# Nanobody variants against an actinomycete glutaredoxin-like protein

The target was a glutaredoxin-like protein from Actinomycetes.

Target sequence: MADSQASTSPQSSDRQAIEVYWRPGCPFCRRLMRALRGSGLTLREVNIWEDAEAAARVRSVADGNETVPTVFIGDRALVNPSSRQVFAAIGHQPPPRLWDRLRGR

Starting nanobody, numbered sequentially along the chain: QVQLQESGGGLVQAGGSLRLSCAASGYTVSSNLMGWYRQAPGKEREFVAAIFSDGDTDYADSVKGRFTISRDNAKNTVYLQMNSLKPEDTAVYYCAAFREGSDRPSYWGQGTQVTVSS

Predicted structure:
């Protein structure tokens, strides 16, 4: 059966849930989210200081630490990834960021 | 032992400029993420600016275009050039240093007061 008849399925043009777990005042979080937003991806941004379950989820993949940023792509977790690592994980064509490679990214 | 010493704060009229300095010892500025944070009375400490080990920078929206973070590796010092100052920039400014692998500041300076009068 084609999925066109799914009555309760979420319907999103992205289809791929990309979740960025962050905290206020985190420069790594700010840099990553800026790069991901600039690429046109739809993100769910989760502030772990306001969500105890989110903080626990990060601890479950970051060796018991609340290390941020942490990105979830479905069940896959990337702890403190670069934007390039996130793009590679989702199969997204990287934006024109050649100058970031010159900065060691 | 890591020490961070801020200087350059003071009283300035709105529209004026100040340059803050953060001299580090026991810690290599060029190899690490360094940041400036500020705290106004009765408010939580908030992010102002950061300089990453690769030289990339980031700024809070409220200060973009007015503030510039920089460093002098020979002096092991980070700077915050603050132009077009506003009364709402009044706060204690803190230099912050990150340990390798940490996503949060591990060391803080004592702070330097910036007061912007109208």
């Amino acid at each position: 059966m084609a999925d066109s008849q799914a009555s309760t399925s979420p319907q999103s043009s992205d289809r791929q849930a990309i979740e960025v777990y962050w905290r206020p005042g985190c420069p790594f979080c700010r840099r990553l989210m800026r790069a991901l937003r600039g690429s046109g991806l739809t993100l769910r941004e989760v502030n772990i200081w306001e969500d105890a379950e989110a903080a626990a989820r990060v601890r479950s993949v970051a060796d018991g630490n609340e290390t941020v940023p942490t990105v979830f792509i479905g069940d896959r977790a990337l702890v403190n990834p670069s934007s390039r690592q996130v793009f590679a994980a989702i199969g997204h064509q990287p934006p024109p960021r050649l100058w970031d490679r010159l900065r060691g990214r | 032992q890591v020490q961070l010493q801020e200087s350059g704060g003071g009283l300035v009229q709105a529209g004026g400029s100040l340059r803050l300095s953060c001299a580090a010892s026991g810690y290599t500025v060029s190899s690490n993420l360094m940041g400036w944070y500020r705290q106004a009375p009765g408010k939580e400490r908030e992010f102002v600016a950061a300089i990453f080990s690769d030289g990339d920078t980031d700024y809070a929206d409220s200060v973009k275009g007015r503030f510039t973070i920089s460093r002098d590796n020979a002096k092991n010092t980070v700077y915050l050039q603050m132009n077009s100052l506003k009364p709402e920039d009044t706060a204690v400014y803190y230099c912050a240093a990150f340990r390798e692998g940490s996503d949060r500041p591990s060391y803080w300076g004592q702070g330097t007061q910036v007061t912007v009068s109208s």

All structures and binding outcomes here were predicted by a model, and none was measured experimentally.

## The surface around target P27 and F28

Trial 1 changed F to Y at position 98, in the nanobody's CDR3, and gave a poorer predicted binder than the starting design, which remained the incumbent. F98 had packed against target P27, and Y98 reached F28 as well. The added contact did not explain the result, although a hydroxyl may be poorly suited to this nonpolar patch.

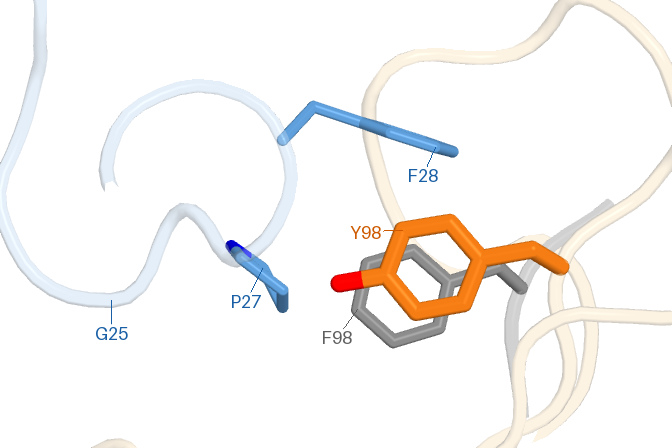
F to Y at position 98 beside target G25, P27 and F28, with the old side chain gray, the new one orange and target residues blue. In every panel, a dashed line is a polar contact in that particular model; the discussion ignores those that don't recur across predictions.

Trial 2 combined L to W at position 33, F to E at position 52 and S to F at position 102, and was expected to reduce affinity greatly. L33 in CDR1 and F52 in CDR2 had both rested on target P27 and F28, while S102 in CDR3 only grazed F28. The variant had no reliable pose. Crowding or a charge against this patch could have been responsible.

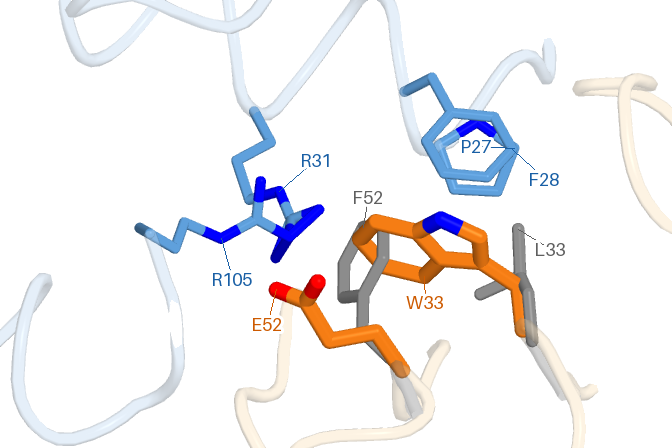
F to E at position 52 and L to W at position 33, overlaid near target P27, F28 and R31.

In trial 3, F to L at position 52, D to E at position 54 and F to V at position 98 were together predicted to be strongly deleterious. The model could not place the variant with confidence. Two rings that had covered target P27 were gone, and the CDR2 acid paired with target R31 was longer, so no single cause could be assigned.

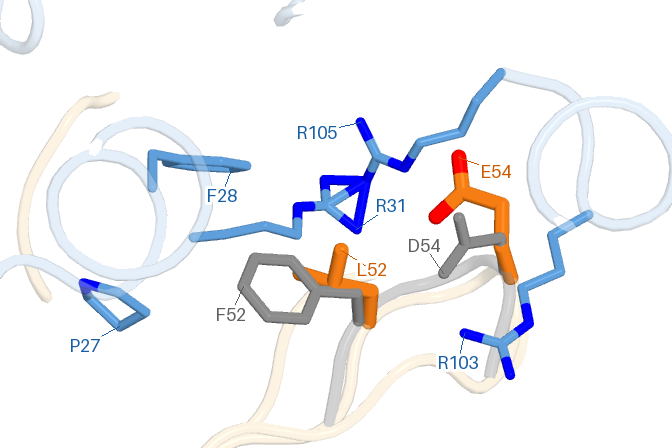
F to L at position 52 and D to E at position 54, overlaid near target P27, F28 and R31.

## CDR3 at the edge of the interface

Trial 4, P to D at position 105, produced a better predicted binder and became the incumbent. P105 had brushed target R23, and D105 made no lasting target contact. The binder also lost the packing of D58 on target R30 and of F98 on P27, along with a hydrogen bond from D103 to the target's V68 backbone. These contacts did not account for the gain, which may have reflected a freer loop or added negative charge near an arginine-rich surface.

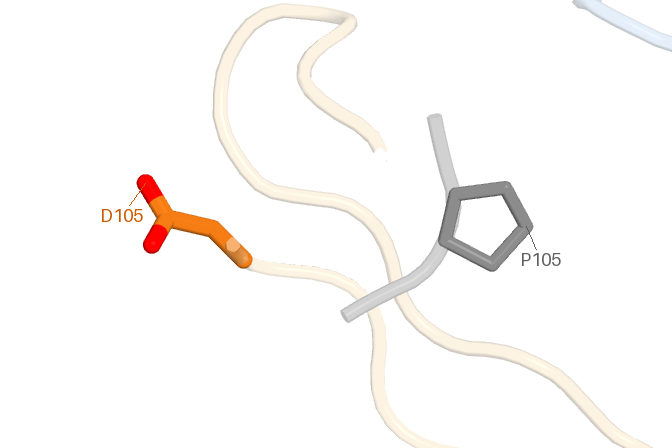
P to D at position 105, with no target residue close enough to be drawn.

G to V at position 101, in trial 5, was predicted to be neutral and was not retained. G101 had lightly touched target F28, V68 and N80, whereas V101 had no consistent contact. Those glancing contacts apparently contributed little.

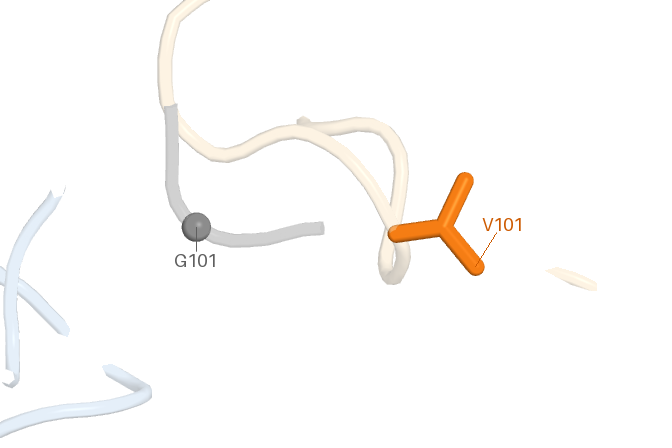
G to V at position 101, with no target residue within drawing range.

## The CDR2 face and its flanking loops

Trial 6 changed D to I at position 58, in CDR2, and was expected to hurt. D58 had formed salt bridges with R30 and R34 on the target's helix, whereas I58 packed against P27 and R30. Binder D56 and the T57 backbone picked up R34, but the Y59 backbone lost its hydrogen bond to R30. Nonpolar packing seemed an inadequate substitute for an acid that engaged two arginines.

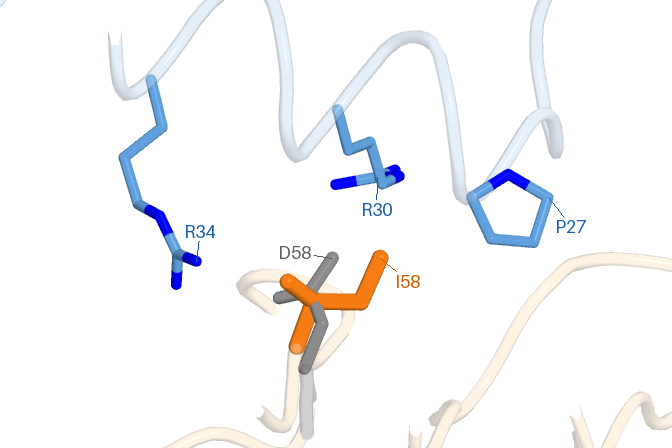
D to I at position 58 among target P27, R30 and R34.

Trial 7 introduced Y to Q at position 59, G to Y at position 101 and D to N at position 103, with essentially no change in predicted binding, so the incumbent stood. Q59 preserved the hydrogen bond to target R30, as a backbone contact allows. N103 traded a salt bridge with target R23 for packing on R23 and V68, and the Y101 backbone bonded to target T67. The gains and losses may have cancelled.

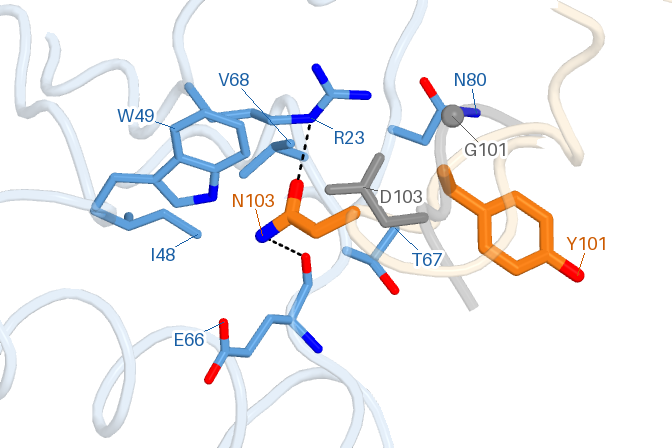
D to N at position 103 and G to Y at position 101 near target R23, T67 and V68.

For trial 8, L to A at position 33, R to K at position 99 and S to E at position 106 were jointly predicted to be neutral and were not carried forward. A33 kept target F28 but not P27, K99 grazed F28, and E106 gained a salt bridge with target R23. The pose shifted: binder F47 and A50 left P27, F98 packed on P27 and F28, and D56 switched from target R31 to R34. The contacts appeared to have been redistributed without net benefit.

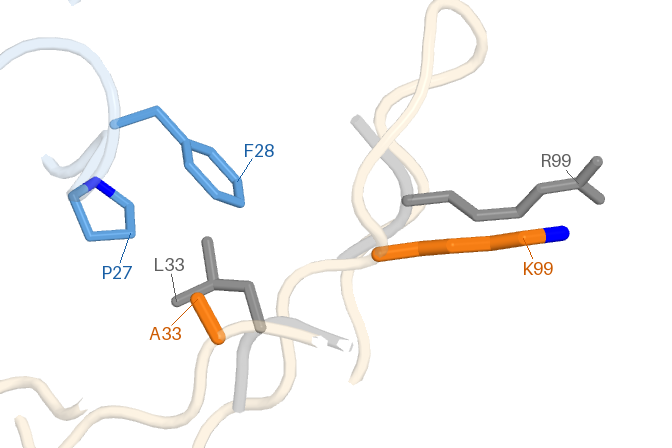
L to A at position 33 and R to K at position 99 beside target P27 and F28.

Trial 9, comprising S to K at position 31, D to G at position 54 and D to I at position 56, was much less likely to bind, by the model. Binder position 31 stayed clear of the target with either residue. D54 and D56 had both formed salt bridges with target R31, but G54 made no stable contact and I56 only skimmed it. Removing both acidic partners of that arginine was the most plausible cause.

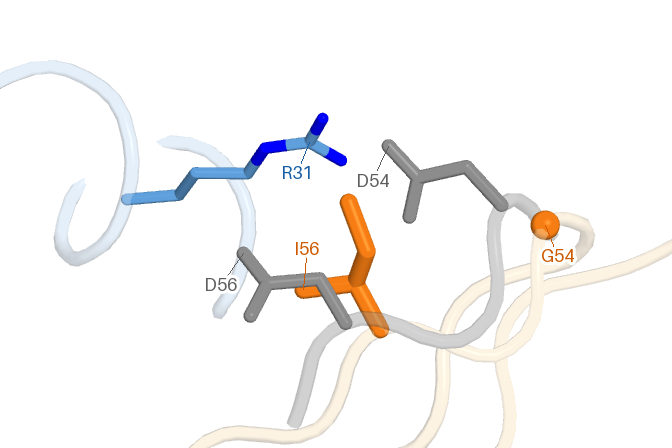
D to I at position 56 and D to G at position 54 next to target R31.

In trial 10, L to I at position 33, Y to V at position 59 and G to F at position 101 were expected to reduce affinity. I33 retained the packing on target P27 and F28, and F101 made only marginal contact with T67 and N80. V59 lost the backbone hydrogen bond to target R30, and framework residue F47 came off P27. The lost bond may have mattered, although no change was isolated.

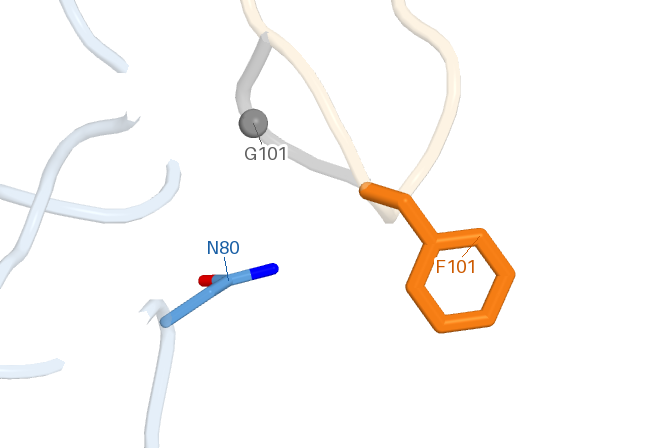
G to F at position 101 near target N80.

Trial 11 made the changes L to V at position 33, F to H at position 52 and D to E at position 56. The set was expected to enhance affinity and joined D105 in the new incumbent. V33 still packed on target P27 and F28. H52 gave up F28, but kept P27 and R31 and added a hydrogen bond to R31. The longer E56 bridged both R31 and R34, where D56 had reached only R31. Binder F98 settled onto P27 and F28 as F47 and A50 left P27. Fuller polar pairing with the arginines was a plausible explanation, but credit belonged to the set.

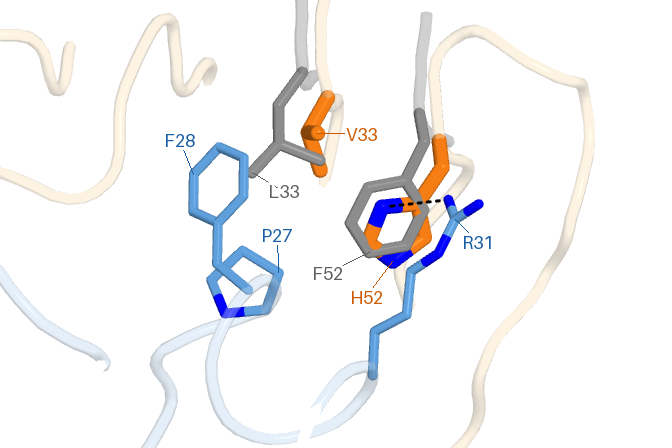
F to H at position 52 and L to V at position 33 against target P27, F28 and R31.

## Positions facing target R30, R31 and R34

Trial 12, D to V at position 58, gave a far poorer predicted binder. The salt bridges to target R30 and R34 disappeared, and V58 packed on R31 instead. Binder H52 moved its packing from P27 to F28 and bonded to the P27 backbone, while D103 also met F28. The rearrangement suggested that D58 had helped to hold the binder in register.

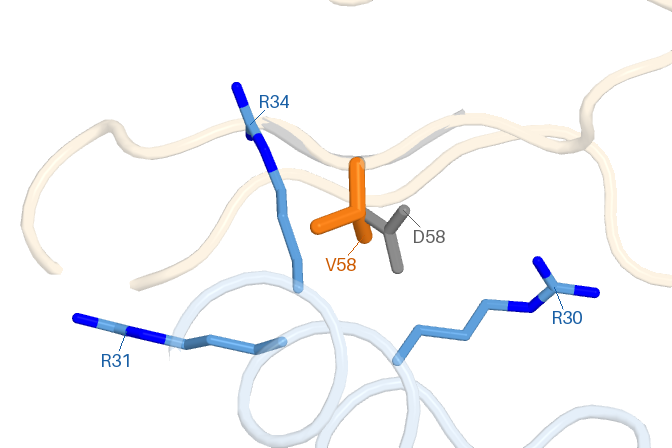
D to V at position 58 near target R30, R31 and R34.

D to N at position 54, G to V at position 101 and R to L at position 104, in trial 13, were predicted to be highly deleterious. N54, similar in shape to aspartate but uncharged, lost the salt bridge to target R31. V101 packed on target F28 in place of a backbone hydrogen bond that G101 now made with V68. Position 104 remained in faint contact with target N65. Either lost bond could have contributed, since V101 had been tolerated only in an earlier incumbent that lacked the V68 bond.

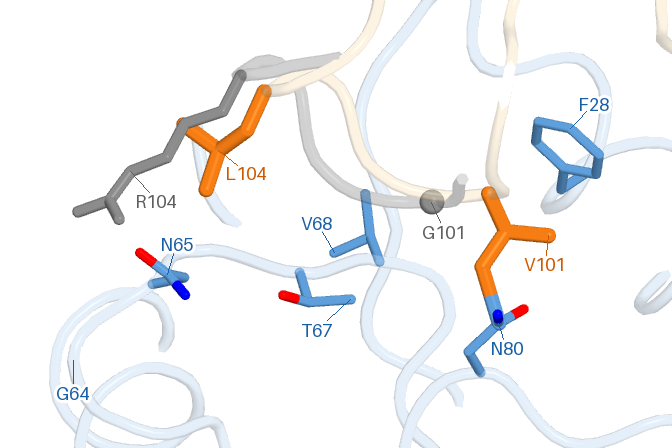
G to V at position 101 and R to L at position 104 near target F28, N65 and V68.

Trial 14 combined D to Q at position 54, D to N at position 58 and S to Y at position 102, and was expected to hurt severely. No dependable pose emerged. S102 had only brushed target T67, whereas the two aspartates had between them paired with R30, R31 and R34. Neutral amides probably could not replace those charges.

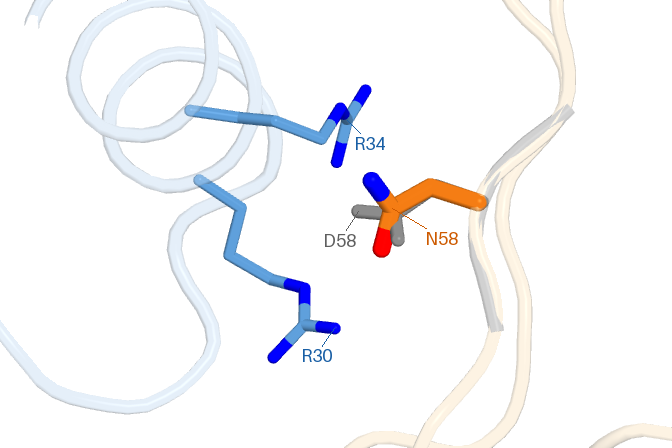
D to N at position 58, overlaid near target R30 and R34.

With D to Y at position 54, E to D at position 56 and E to L at position 100, trial 15 was far less likely to bind, by the model. Its placement was uncertain. The changes removed one acid facing target R31, shortened the one spanning R31 and R34, and replaced a third lying loosely by F28 and N80. Because D56 had served in earlier incumbents, it was unlikely to be the sole cause.

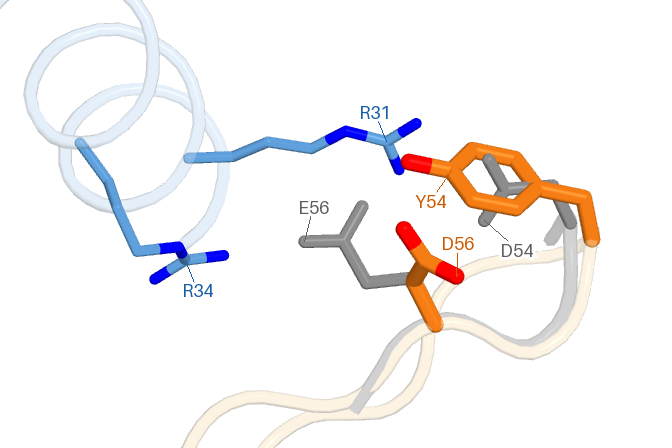
D to Y at position 54 and E to D at position 56, overlaid near target R31 and R34.

Trial 16 introduced D to G at position 54, F to W at position 98 and D to V at position 103, and was expected to reduce affinity sharply. W98 maintained the packing on target P27 and F28, and V103 exchanged the R23 salt bridge for packing on F28, T67 and V68. Target R31 lost both D54 and E56 as partners and paired with binder E100 instead. The new contacts apparently did not make up for the lost ones.

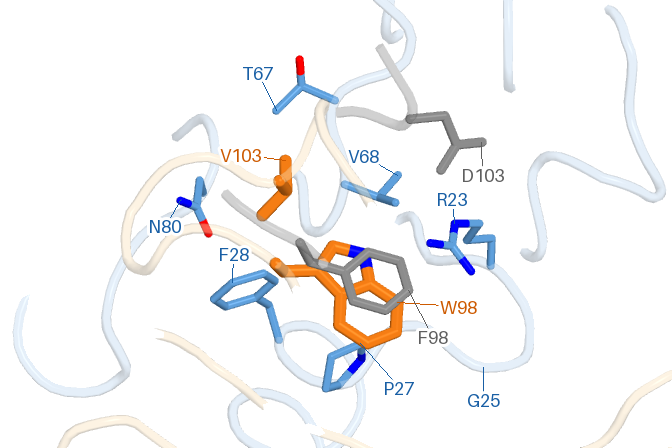
F to W at position 98 and D to V at position 103 near target R23, P27, F28 and V68.

In trial 17, D to Y at position 58 alone yielded a much poorer predicted binder. The model found no convincing pose once the acid bridging target R30 and R34 was gone. As with isoleucine and valine, the missing charge was a likely reason, perhaps compounded here by bulk.

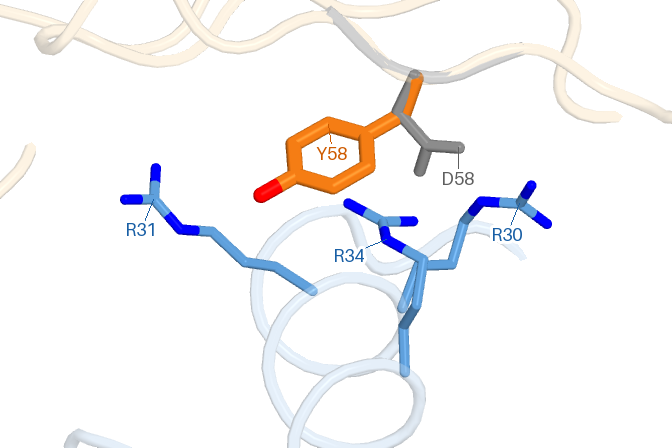
D to Y at position 58, overlaid near target R30, R31 and R34.

Trial 18 repeated D to Y at position 58, adding F to Y at position 98 and D to S at position 103, and was predicted to be strongly deleterious. The pose was again unresolved. The additions altered the ring on target P27 and F28 and removed the acid paired with R23, but Y58 alone had sufficed for a large predicted loss.

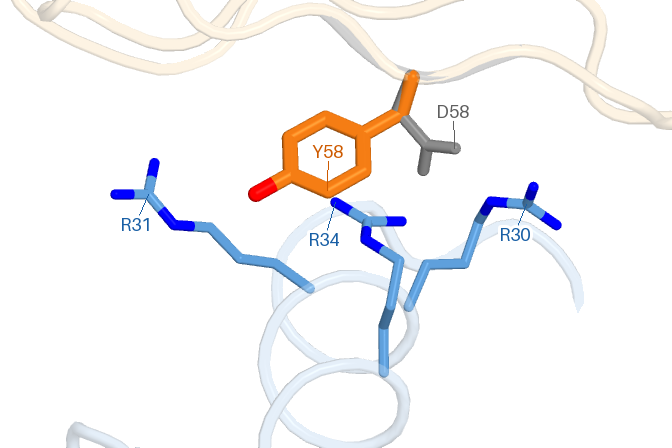
D to Y at position 58 within the combined variant, overlaid near target R30, R31 and R34.

Trial 19 changed V to A at position 33, D to N at position 54 and F to W at position 98, and was expected to hurt greatly. The variant could not be positioned reliably. Two residues covering target P27 and F28 changed size, and R31 lost an acidic partner. A33 had been tolerated in trial 8, so suspicion fell more on the other two changes.

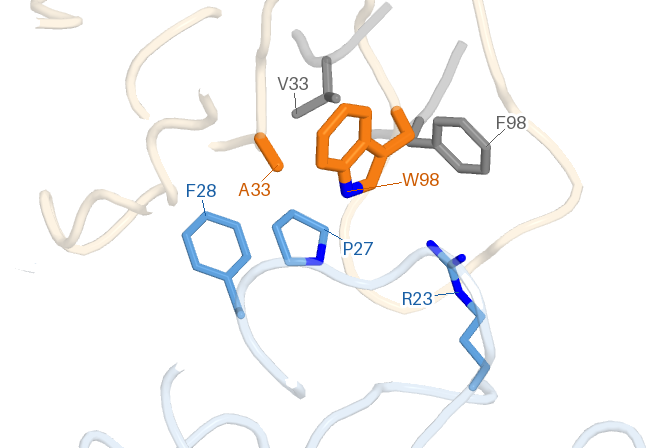
F to W at position 98 and V to A at position 33, overlaid near target R23, P27 and F28.

## The resulting design and the target's preferences

The best design was the incumbent from trial 11, carrying V33, H52, E56 and D105. It was a far better predicted binder than the starting nanobody, and its interface was modelled with confidence.

Final sequence: QVQLQESGGGLVQAGGSLRLSCAASGYTVSSNVMGWYRQAPGKEREFVAAIHSDGETDYADSVKGRFTISRDNAKNTVYLQMNSLKPEDTAVYYCAAFREGSDRDSYWGQGTQVTVSS

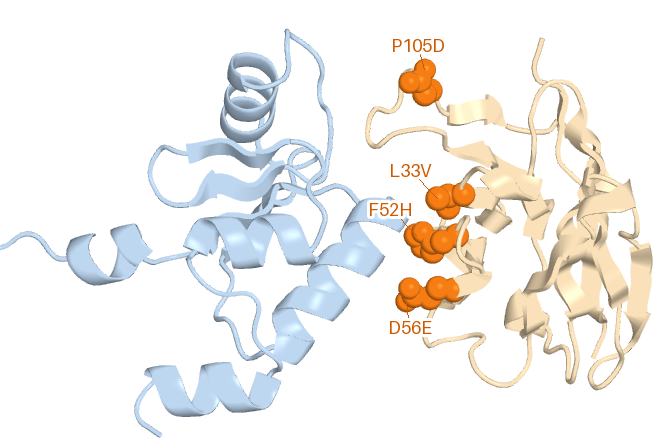
The whole final complex, with the target pale blue, the binder pale orange and side chains that differ from the start as orange spheres.

Above all, the predictions favored an acidic CDR2 against target R30, R31 and R34. Binder D58 paired with R30 and R34, E56 with R31 and R34, and D54 with R31, to which H52 added a hydrogen bond. The evidence was clearest for D58, where all three single replacements were predicted to hurt. Every variant lacking D54 was a far poorer predicted binder, although that position was never changed alone.

Target P27 and F28 were best served in the model by a modest aliphatic residue at binder position 33 and phenylalanine at 98. Around them, framework Y37 bonded to the target's G25 backbone, framework F47 packed on R30, and the Y59 backbone bonded to R30. In CDR3, the G101 backbone bonded to target V68 and D103 paired with R23, while aspartate was preferred to proline at 105 despite making no lasting contact.

The predictions argued against neutralizing the CDR2 acids, placing tyrosine at 98, or exchanging salt bridges to the target's helix for nonpolar packing.